# Editing a minibinder against a JAB domain-containing protein

The target is a JAB domain-containing protein from Nitrososphaerota.

Target sequence: MRRVVFKKDVLVGLLEISRNLHPREAIVLLRGKEVGQDIILEEVLLAPASIYGEGFSGFRLDMLSMDFSLVGVAHSHPSGIPVPSVEDLNNMIGRVLVIVAAPYSGEDCVVAYNSRGERLQVVVESSGG

Starting binder sequence: MKEIEKEELVLEVLEILKDILKDFEVISARVNPSMDAPEGYTVKIFVRKKSDVSFKDVKKEAKEILKKRGYDMNFFEEEDKALFIIDKQ

Co-folded model of the target and the binder:
């Protein structure tokens, strides 16, 4: 089964970003790599639009030059519903769509979907490792 | 995939589903890269109901018609909108 593997700092970062923006939706890009059946999430990137209002407002998500390490996107859901909207699935880029649902308390608030809208197994790197 | 091949694929899928799509406004229809699809691409058709059709019936009928033409389909619905995610086997 294909898995999405979160490095611990990536998971913690996603939860913190989501909580800090609540009740607004957070949308971030995910950098990582594929190893066998696993999609390894290594870094959270702020979308260019998250810098808007400053001198870099000319970047849009659909104009961002795709690099091969950009593996997906994460959305927070203030509603607490851990299911992507039809619009989220229609607009997703990359290989994985991650939903982080309120109350953003831990890995049980995180679900992932592939580019066909099929649910993926979520795994967090061992905290002892 | 060339732009003309993407357009041809979208048009082929729209033609297969034409009778079903009569009940919908097509909001968008396009090809997206997908490493989860055998051909490396999916066709996404995003629609809104124009009538009171049952999404359950639409999903069942579309999946059957597409399967006969060598396509697989995942279907997602929310209120009056739906998304077909289709790939060629």
């Amino acid at each position: 089964m294909r898995r999405v593997v979160f490095k611990k700092d990536v998971l913690v970062g996603l939860l913190e970003i989501s909580r800090n923006l609540h009740p607004r939706e957070a949308i971030v890009l995910l950098r990582g790599k594929e190893v066998g059946q696993d999609i390894i999430l290594e870094e959270v990137l702020l979308a260019p639009a998250s810098i808007y209002g400053e001198g870099f407002s000319g970047f849009r998500l659909d104009m961002l030059s795709m690099d091969f390490s950009l593996v997906g996107v994460a959305h927070s859901h203030p509603s607490g519903i851990p299911v992507p909207s039809v619009e989220d699935l229609n607009n997703m880029i990359g290989r994985v769509l991650v939903i982080v649902a309120a109350p953003y308390s831990g890995e049980d608030c995180v679900v992932a979907y592939n580019s066909r809208g099929e649910r993926l197994q979520v795994v967090v790197e061992s905290s002892g490792g | 995939m060339k732009e003309i091949e993407k357009e041809e694929l979208v048009l082929e899928v729209l033609e297969i589903l034409k009778d079903i799509l009569k009940d919908f406004e097509v909001i968008s229809a396009r090809v997206n890269p997908s490493m989860d699809a055998p051909e490396g691409y999916t066709v996404k058709i995003f629609v809104r109901k124009k009538s009171d059709v049952s999404f359950k019936d639409v999903k069942k009928e579309a999946k059957e018609i597409l399967k006969k033409r060598g396509y697989d389909m995942n279907f997602f619905e929310e209120e009056d909108k739906a998304l077909f995610i289709i790939d060629k086997q």

Everything said here about structures and binding outcomes comes from computed predictions, not from measurements.

## Strands 3 and 4 and the binder's loop

Step 1. Edits are made to the template, the best design so far, which is initially the starting binder. On its strand 3, F76 rests against target L89 and G117, while E78 touches target S85 and V86 and hydrogen-bonds to the V86 backbone. What do F76T and E78H do?

Prediction: The variant comes out far behind and cannot be placed reliably on the target. Losing the broad aromatic ring, the glutamate's hydrogen bond, or both may be responsible.

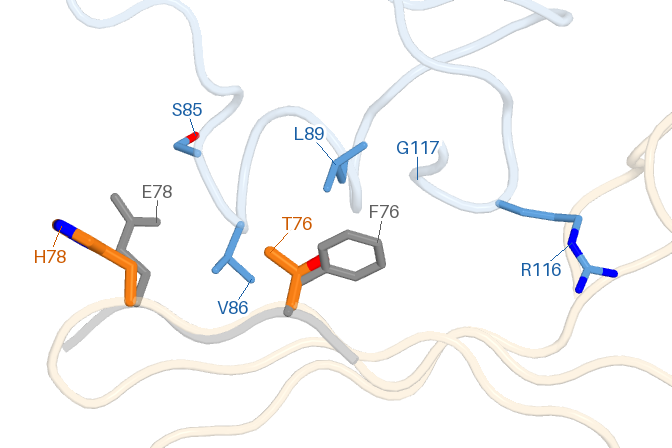
F76T and E78H near target S85, V86, L89 and G117, with old side chains gray, new ones orange and target residues blue. Dashes in these pictures mark polar contacts in a single prediction; the discussion ignores those that don't recur across predictions.

Step 2. What if the same binder residues, facing target S85, V86, L89 and G117, receive F76L and E78R instead?

Prediction: The predicted loss is again large, with no dependable binding arrangement. Leucine is hydrophobic but smaller than phenylalanine, and arginine reverses the charge at 78. Either could unsettle this patch.

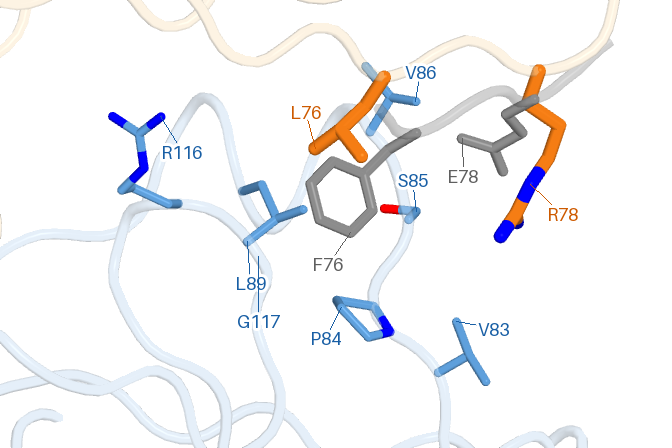
F76L and E78R beside target S85, V86, L89 and G117.

Step 3. On binder strand 4, A82 has no lasting target contact, and D87 forms a salt bridge with target R116. How do A82V and D87R fare?

Prediction: They come out behind. Binder R87 still touches target R116, but now two positive charges meet, and binder D36 loses its contacts with target N114 and S115. Repulsion is a likely cause, although A82V may contribute.

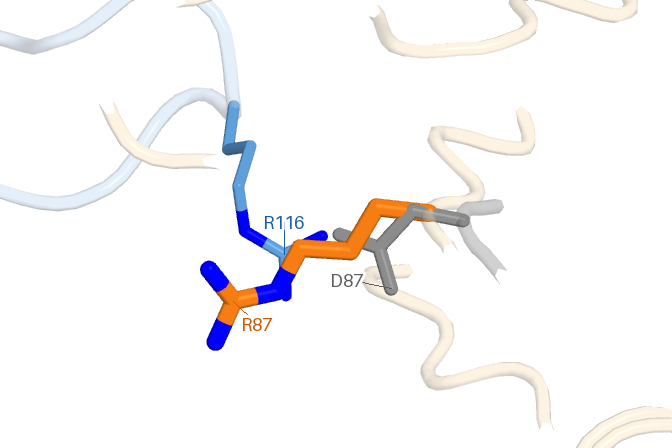
D87R next to target R116.

Step 4. Binder loop residue D36 forms a salt bridge with target R2, hydrogen-bonds to S115 and touches N114 and R116. What follows from D36H together with A82P, at the position without steady contact?

Prediction: A large predicted loss follows, and the binder's placement becomes uncertain. Histidine gives up the negative charge, while proline removes a backbone hydrogen-bond donor and may distort strand 4.

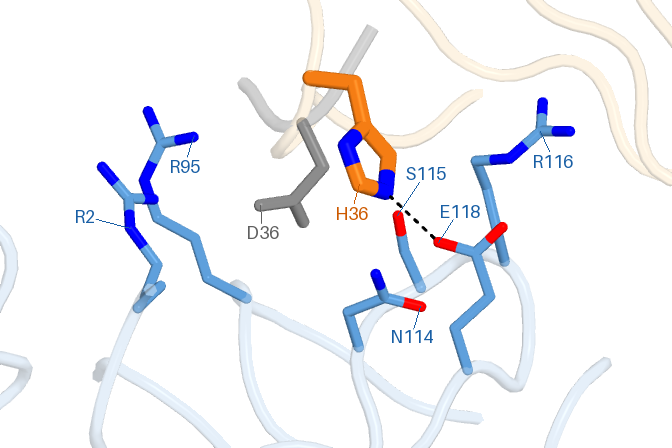
D36H among target R2, N114, S115 and R116.

Step 5. Binder F76 lies against target L89 and G117, and binder D87 pairs with target R116. What is the effect of F76L with D87E?

Prediction: This design falls far behind the template. Binder E87 keeps the salt bridge, but L76 only grazes target V86 and L89, and hydrogen bonds elsewhere rearrange. Poorer hydrophobic coverage is a plausible reason, though the longer acid could also shift the fit.

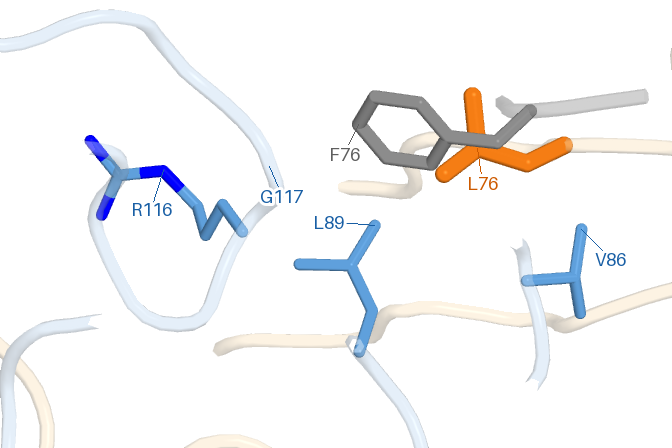
F76L with target V86, L89, R116 and G117.

Step 6. Binder D36 engages target R2, N114, S115 and R116, whereas T42, on binder strand 2, just brushes R116. What happens with D36Y and T42W?

Prediction: The result is a large predicted loss, with no trustworthy model of the complex. The acid that pairs with target R2 is gone, and two bulky rings may crowd the target loop.

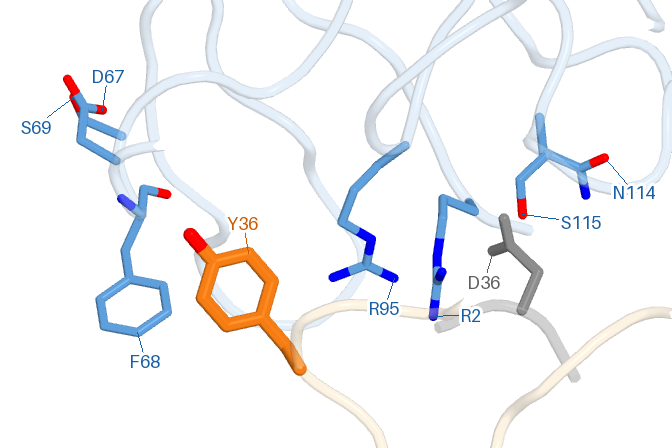
D36Y, overlaid on the template's pose, near target R2, R95, N114 and S115.

Step 7. Binder F76 and E78 cover target S85, V86, L89 and G117 between them. Where do F76R and E78S leave the design?

Prediction: They leave it far behind, without a settled position on the target. A charged arginine and a short serine probably cover the target's valine and leucine poorly. As in steps 1 and 2, the two positions' effects cannot be separated.

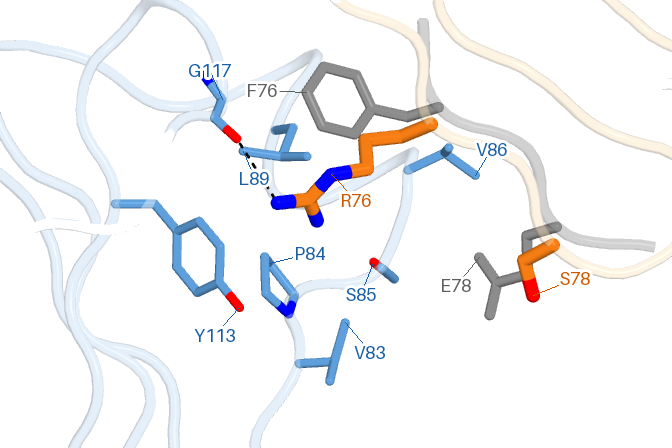
F76R and E78S near target S85, V86, L89 and G117.

## The sheet around target N90

Step 8. Binder L11, in helix 1, makes no consistent target contact. R30, on binder strand 1, hydrogen-bonds to both the backbone and side chain of target N90. What do L11E and R30K bring?

Prediction: They bring a predicted gain, and both enter the template. Binder K30 keeps the backbone hydrogen bond and lies against N90, while binder S28 gains a hydrogen bond to that residue. The slimmer lysine may let the strand settle more favorably, but an indirect effect of L11E is also possible.

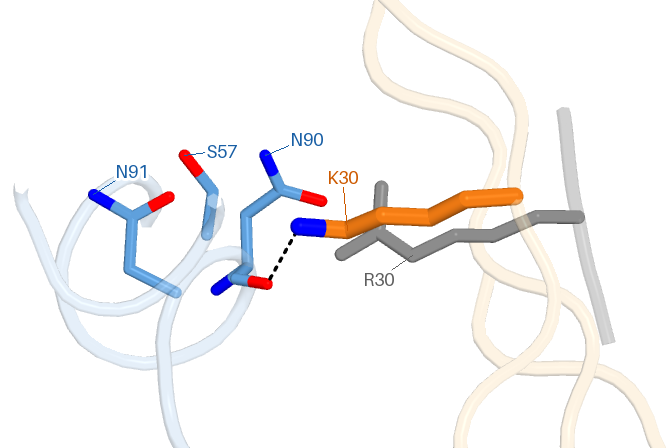
R30K with target S57, N90 and N91.

Step 9. On binder strand 2, K44 hydrogen-bonds to the backbone of target L89, N90 and M92, while binder D87 on strand 4 pairs with target R116. How does the template respond to K44R and D87E?

Prediction: Although both charges are preserved, the predicted loss is large. Binder R44 bonds to the backbone of target L89 and S115, and E87 keeps its salt bridge. However, binder D72 loses its bridge to target R116, and binder N74 its hydrogen bond to target E118. The larger side chains may displace this polar network.

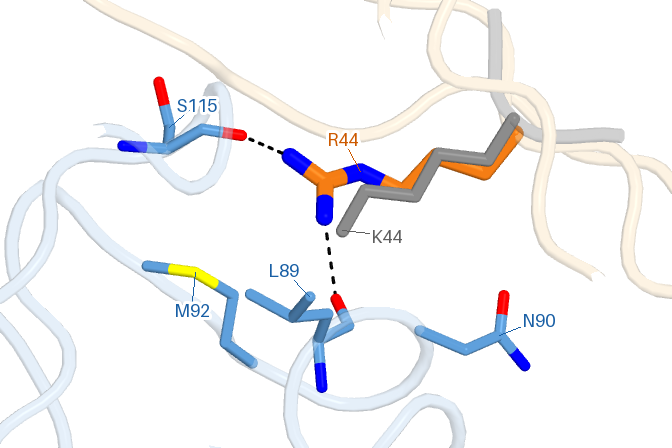
K44R among target L89, N90, M92 and S115.

Step 10. Binder K30 bonds to the backbone of target N90, and L83 on binder strand 4 sits against target V86, L89 and N90. What comes of K30E and L83W?

Prediction: The pair comes out far behind, and no binding geometry emerges with confidence. Glutamate cannot replace lysine as a donor to a backbone carbonyl, and tryptophan may be too large to lie against the target helix.

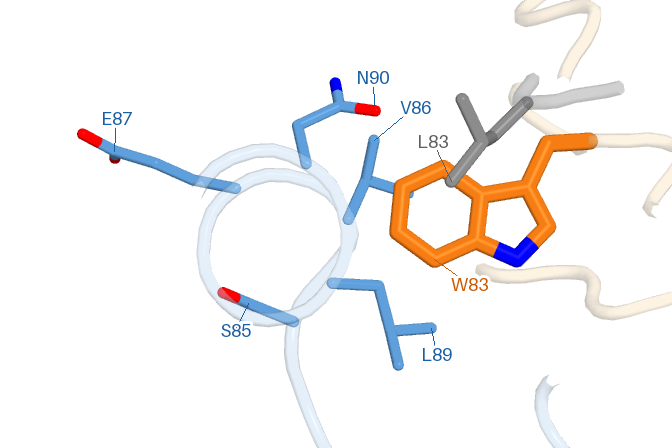
L83W facing target V86, L89 and N90.

## The surroundings of target R2 and R116

Step 11. Binder D36 pairs with target R2, bonds to S115 and touches N114 and R116. Binder T42 lightly contacts target S115 and R116. What do D36E and T42V do?

Prediction: The variant comes out ahead and becomes the template. Binder E36 keeps the R2 salt bridge and hydrogen-bonds to N114 in place of S115, while V42 remains peripheral. Binder P33 now meets target G94 and R95, and its backbone bonds to S115. The longer acid may let the loop sit better, and valine may support its strand, but neither edit is tested alone.

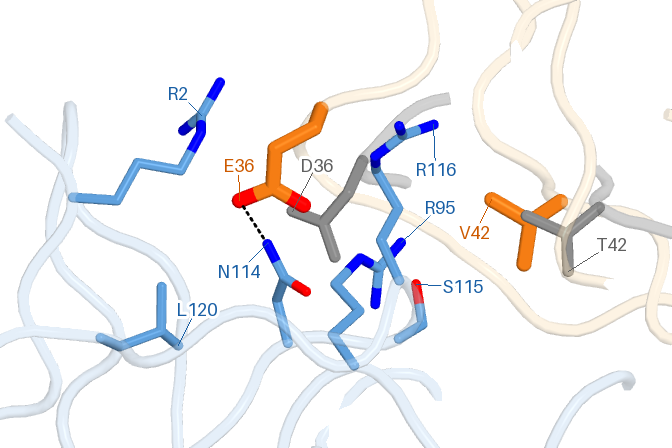
D36E and T42V near target R2, R95, N114, S115 and R116.

Step 12. Binder E77 on strand 3 skims target V86, and binder I85 on strand 4 leans on target R116. How do E77Y and I85V compare with the template?

Prediction: They come out about level and are not carried forward. Both positions keep their contacts, and the backbone of binder E36 gains a hydrogen bond to R116. Valine apparently suffices at 85, while tyrosine seems too peripheral to help.

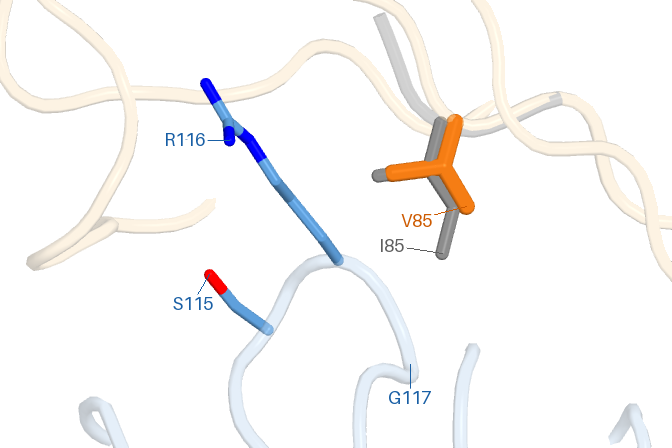
I85V beside target S115, R116 and G117.

Step 13. Binder loop residue M35 touches target R2, I39 and R95, and its backbone bonds to R2. Binder F76 now covers target L89, R116 and G117. What results from M35W and F76L?

Prediction: This is a predicted loss. Binder W35 adds contact with target E34 and L120, exchanging the backbone bond to R2 for a hydrogen bond to E34. Binder L76 retains only target L89, and binder N74 loses its bond to target E118. Reduced coverage at 76 may outweigh anything tryptophan adds, or tryptophan may itself fit poorly.

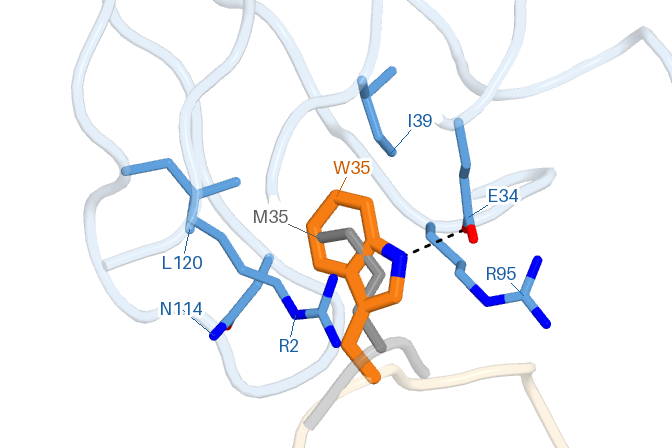
M35W among target R2, E34, I39, R95 and L120.

## Hydrophobic positions in the sheet and loop

Step 14. F46, on binder strand 2, lies across target V86, E87 and N90, while binder F76 covers target L89, R116 and G117. What happens with F46H and F76E?

Prediction: The design lands far behind. Binder H46 touches V86 and hydrogen-bonds to N90 but leaves E87, and E76 reaches only L89. Binder K44 gains a bond to target S115. The new hydrogen bonds probably cannot repay the lost nonpolar contact and the cost of putting a charge beside leucine.

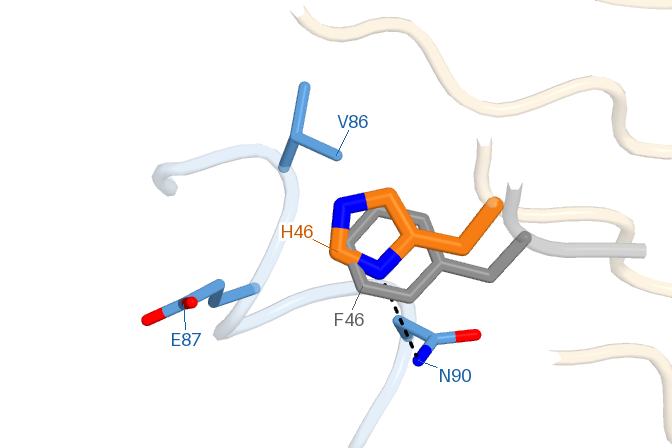
F46H against target V86, E87 and N90.

Step 15. Binder L83 contacts target L89 and N90, and binder I85 contacts target R116. How do L83W and I85Q fare?

Prediction: A large predicted loss results, leaving the complex too uncertain to read contacts from. Crowding by tryptophan would agree with step 10, although polar glutamine may also be a poor substitute for isoleucine.

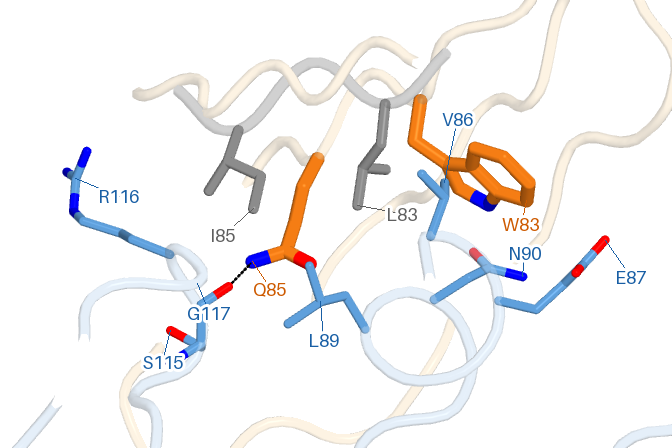
L83W and I85Q near target L89, N90 and R116.

Step 16. Binder F46 spans target V86, E87 and N90, and binder I85 meets target R116. What is the effect of F46V with I85V?

Prediction: The variant comes out behind. Binder V46 no longer reaches E87, while V85 still meets R116. Binder L83 picks up target V86, but binder P33 loses target G94, R95 and S115. Since I85V appears tolerated in step 12, removing the ring at 46 is the likelier cause.

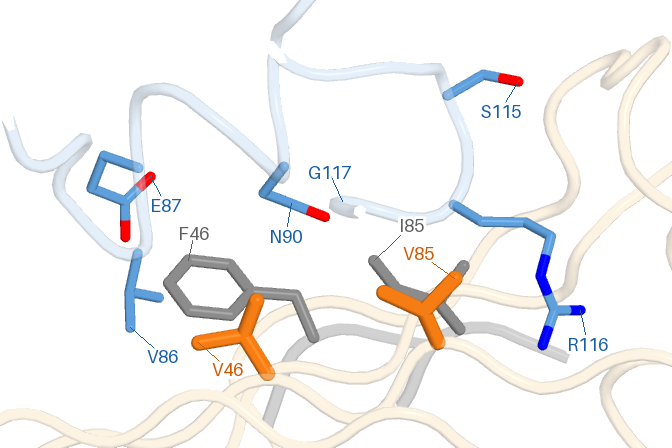
F46V and I85V with target V86, E87, N90 and R116.

Step 17. N32, on binder strand 1, makes glancing contact with target L89, N90 and M92. Binder M35 nestles against target R2, I39 and R95. What do N32L and M35F produce?

Prediction: They produce a predicted loss. Binder L32 touches target L61, and F35 keeps only target R95. Binder P33 loses its contacts, although binder E36 gains a bond to target S115 and binder K44 touches target N90. Either edit may move this stretch out of its earlier fit.

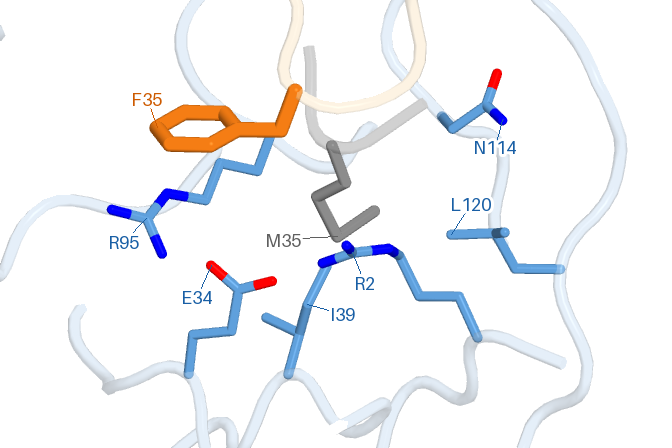
M35F near target R2, I39 and R95.

Step 18. Binder E78 touches target S85 and V86 and bonds to the V86 backbone, while binder L83 rests on target L89 and N90. Where do E78D and L83W lead?

Prediction: The design comes out far behind, with no reliable placement. Every variant containing L83W behaves this way, which suggests crowding, though the shorter aspartate may also fail to reach the target backbone.

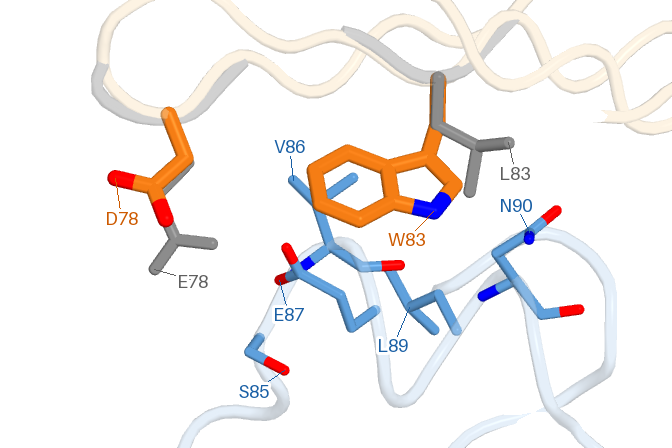
L83W and E78D, overlaid on the template's pose, near target S85, V86, L89 and N90.

## The whole interface

The best design overall is the template from step 11, carrying L11E, R30K, D36E and T42V. It comes out far ahead of the starting binder in the prediction, and its interface is modelled with confidence.

Final binder sequence: MKEIEKEELVEEVLEILKDILKDFEVISAKVNPSMEAPEGYVVKIFVRKKSDVSFKDVKKEAKEILKKRGYDMNFFEEEDKALFIIDKQ

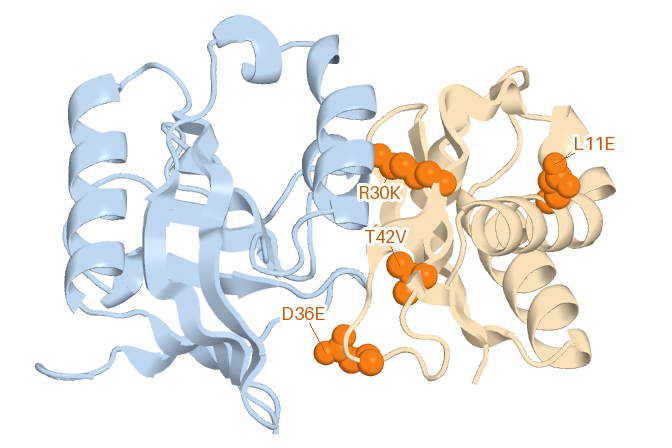
The final complex, with the target pale blue, the binder pale orange and side chains that differ from the start as orange spheres.

Because the edits come in pairs, preferences at single positions remain inferences. The predictions favor a hydrophobic sheet face against target V86, L89 and N90, with phenylalanine at binder positions 46 and 76 and leucine at 83. At binder position 85, either isoleucine or valine appears to suit target R116.

Around that face, they favor polar side chains of suitable reach. Binder K30 and K44 bond to the target backbone, as do N74 and E78, and binder S28 bonds to target N90. Binder E36, K81 and D87 complement the charges of target R2, E87 and R116, respectively. Binder P33 and flexible M35 extend the interface over target R95.

The predictions argue against smaller or polar replacements for the two phenylalanines, tryptophan at binder position 83, rings at 35 or 36, and charge reversals at 30, 78 or 87. Even preserving charge is no guarantee, as K44R with D87E shows: the favored side chains match this target in length and shape as well as chemistry.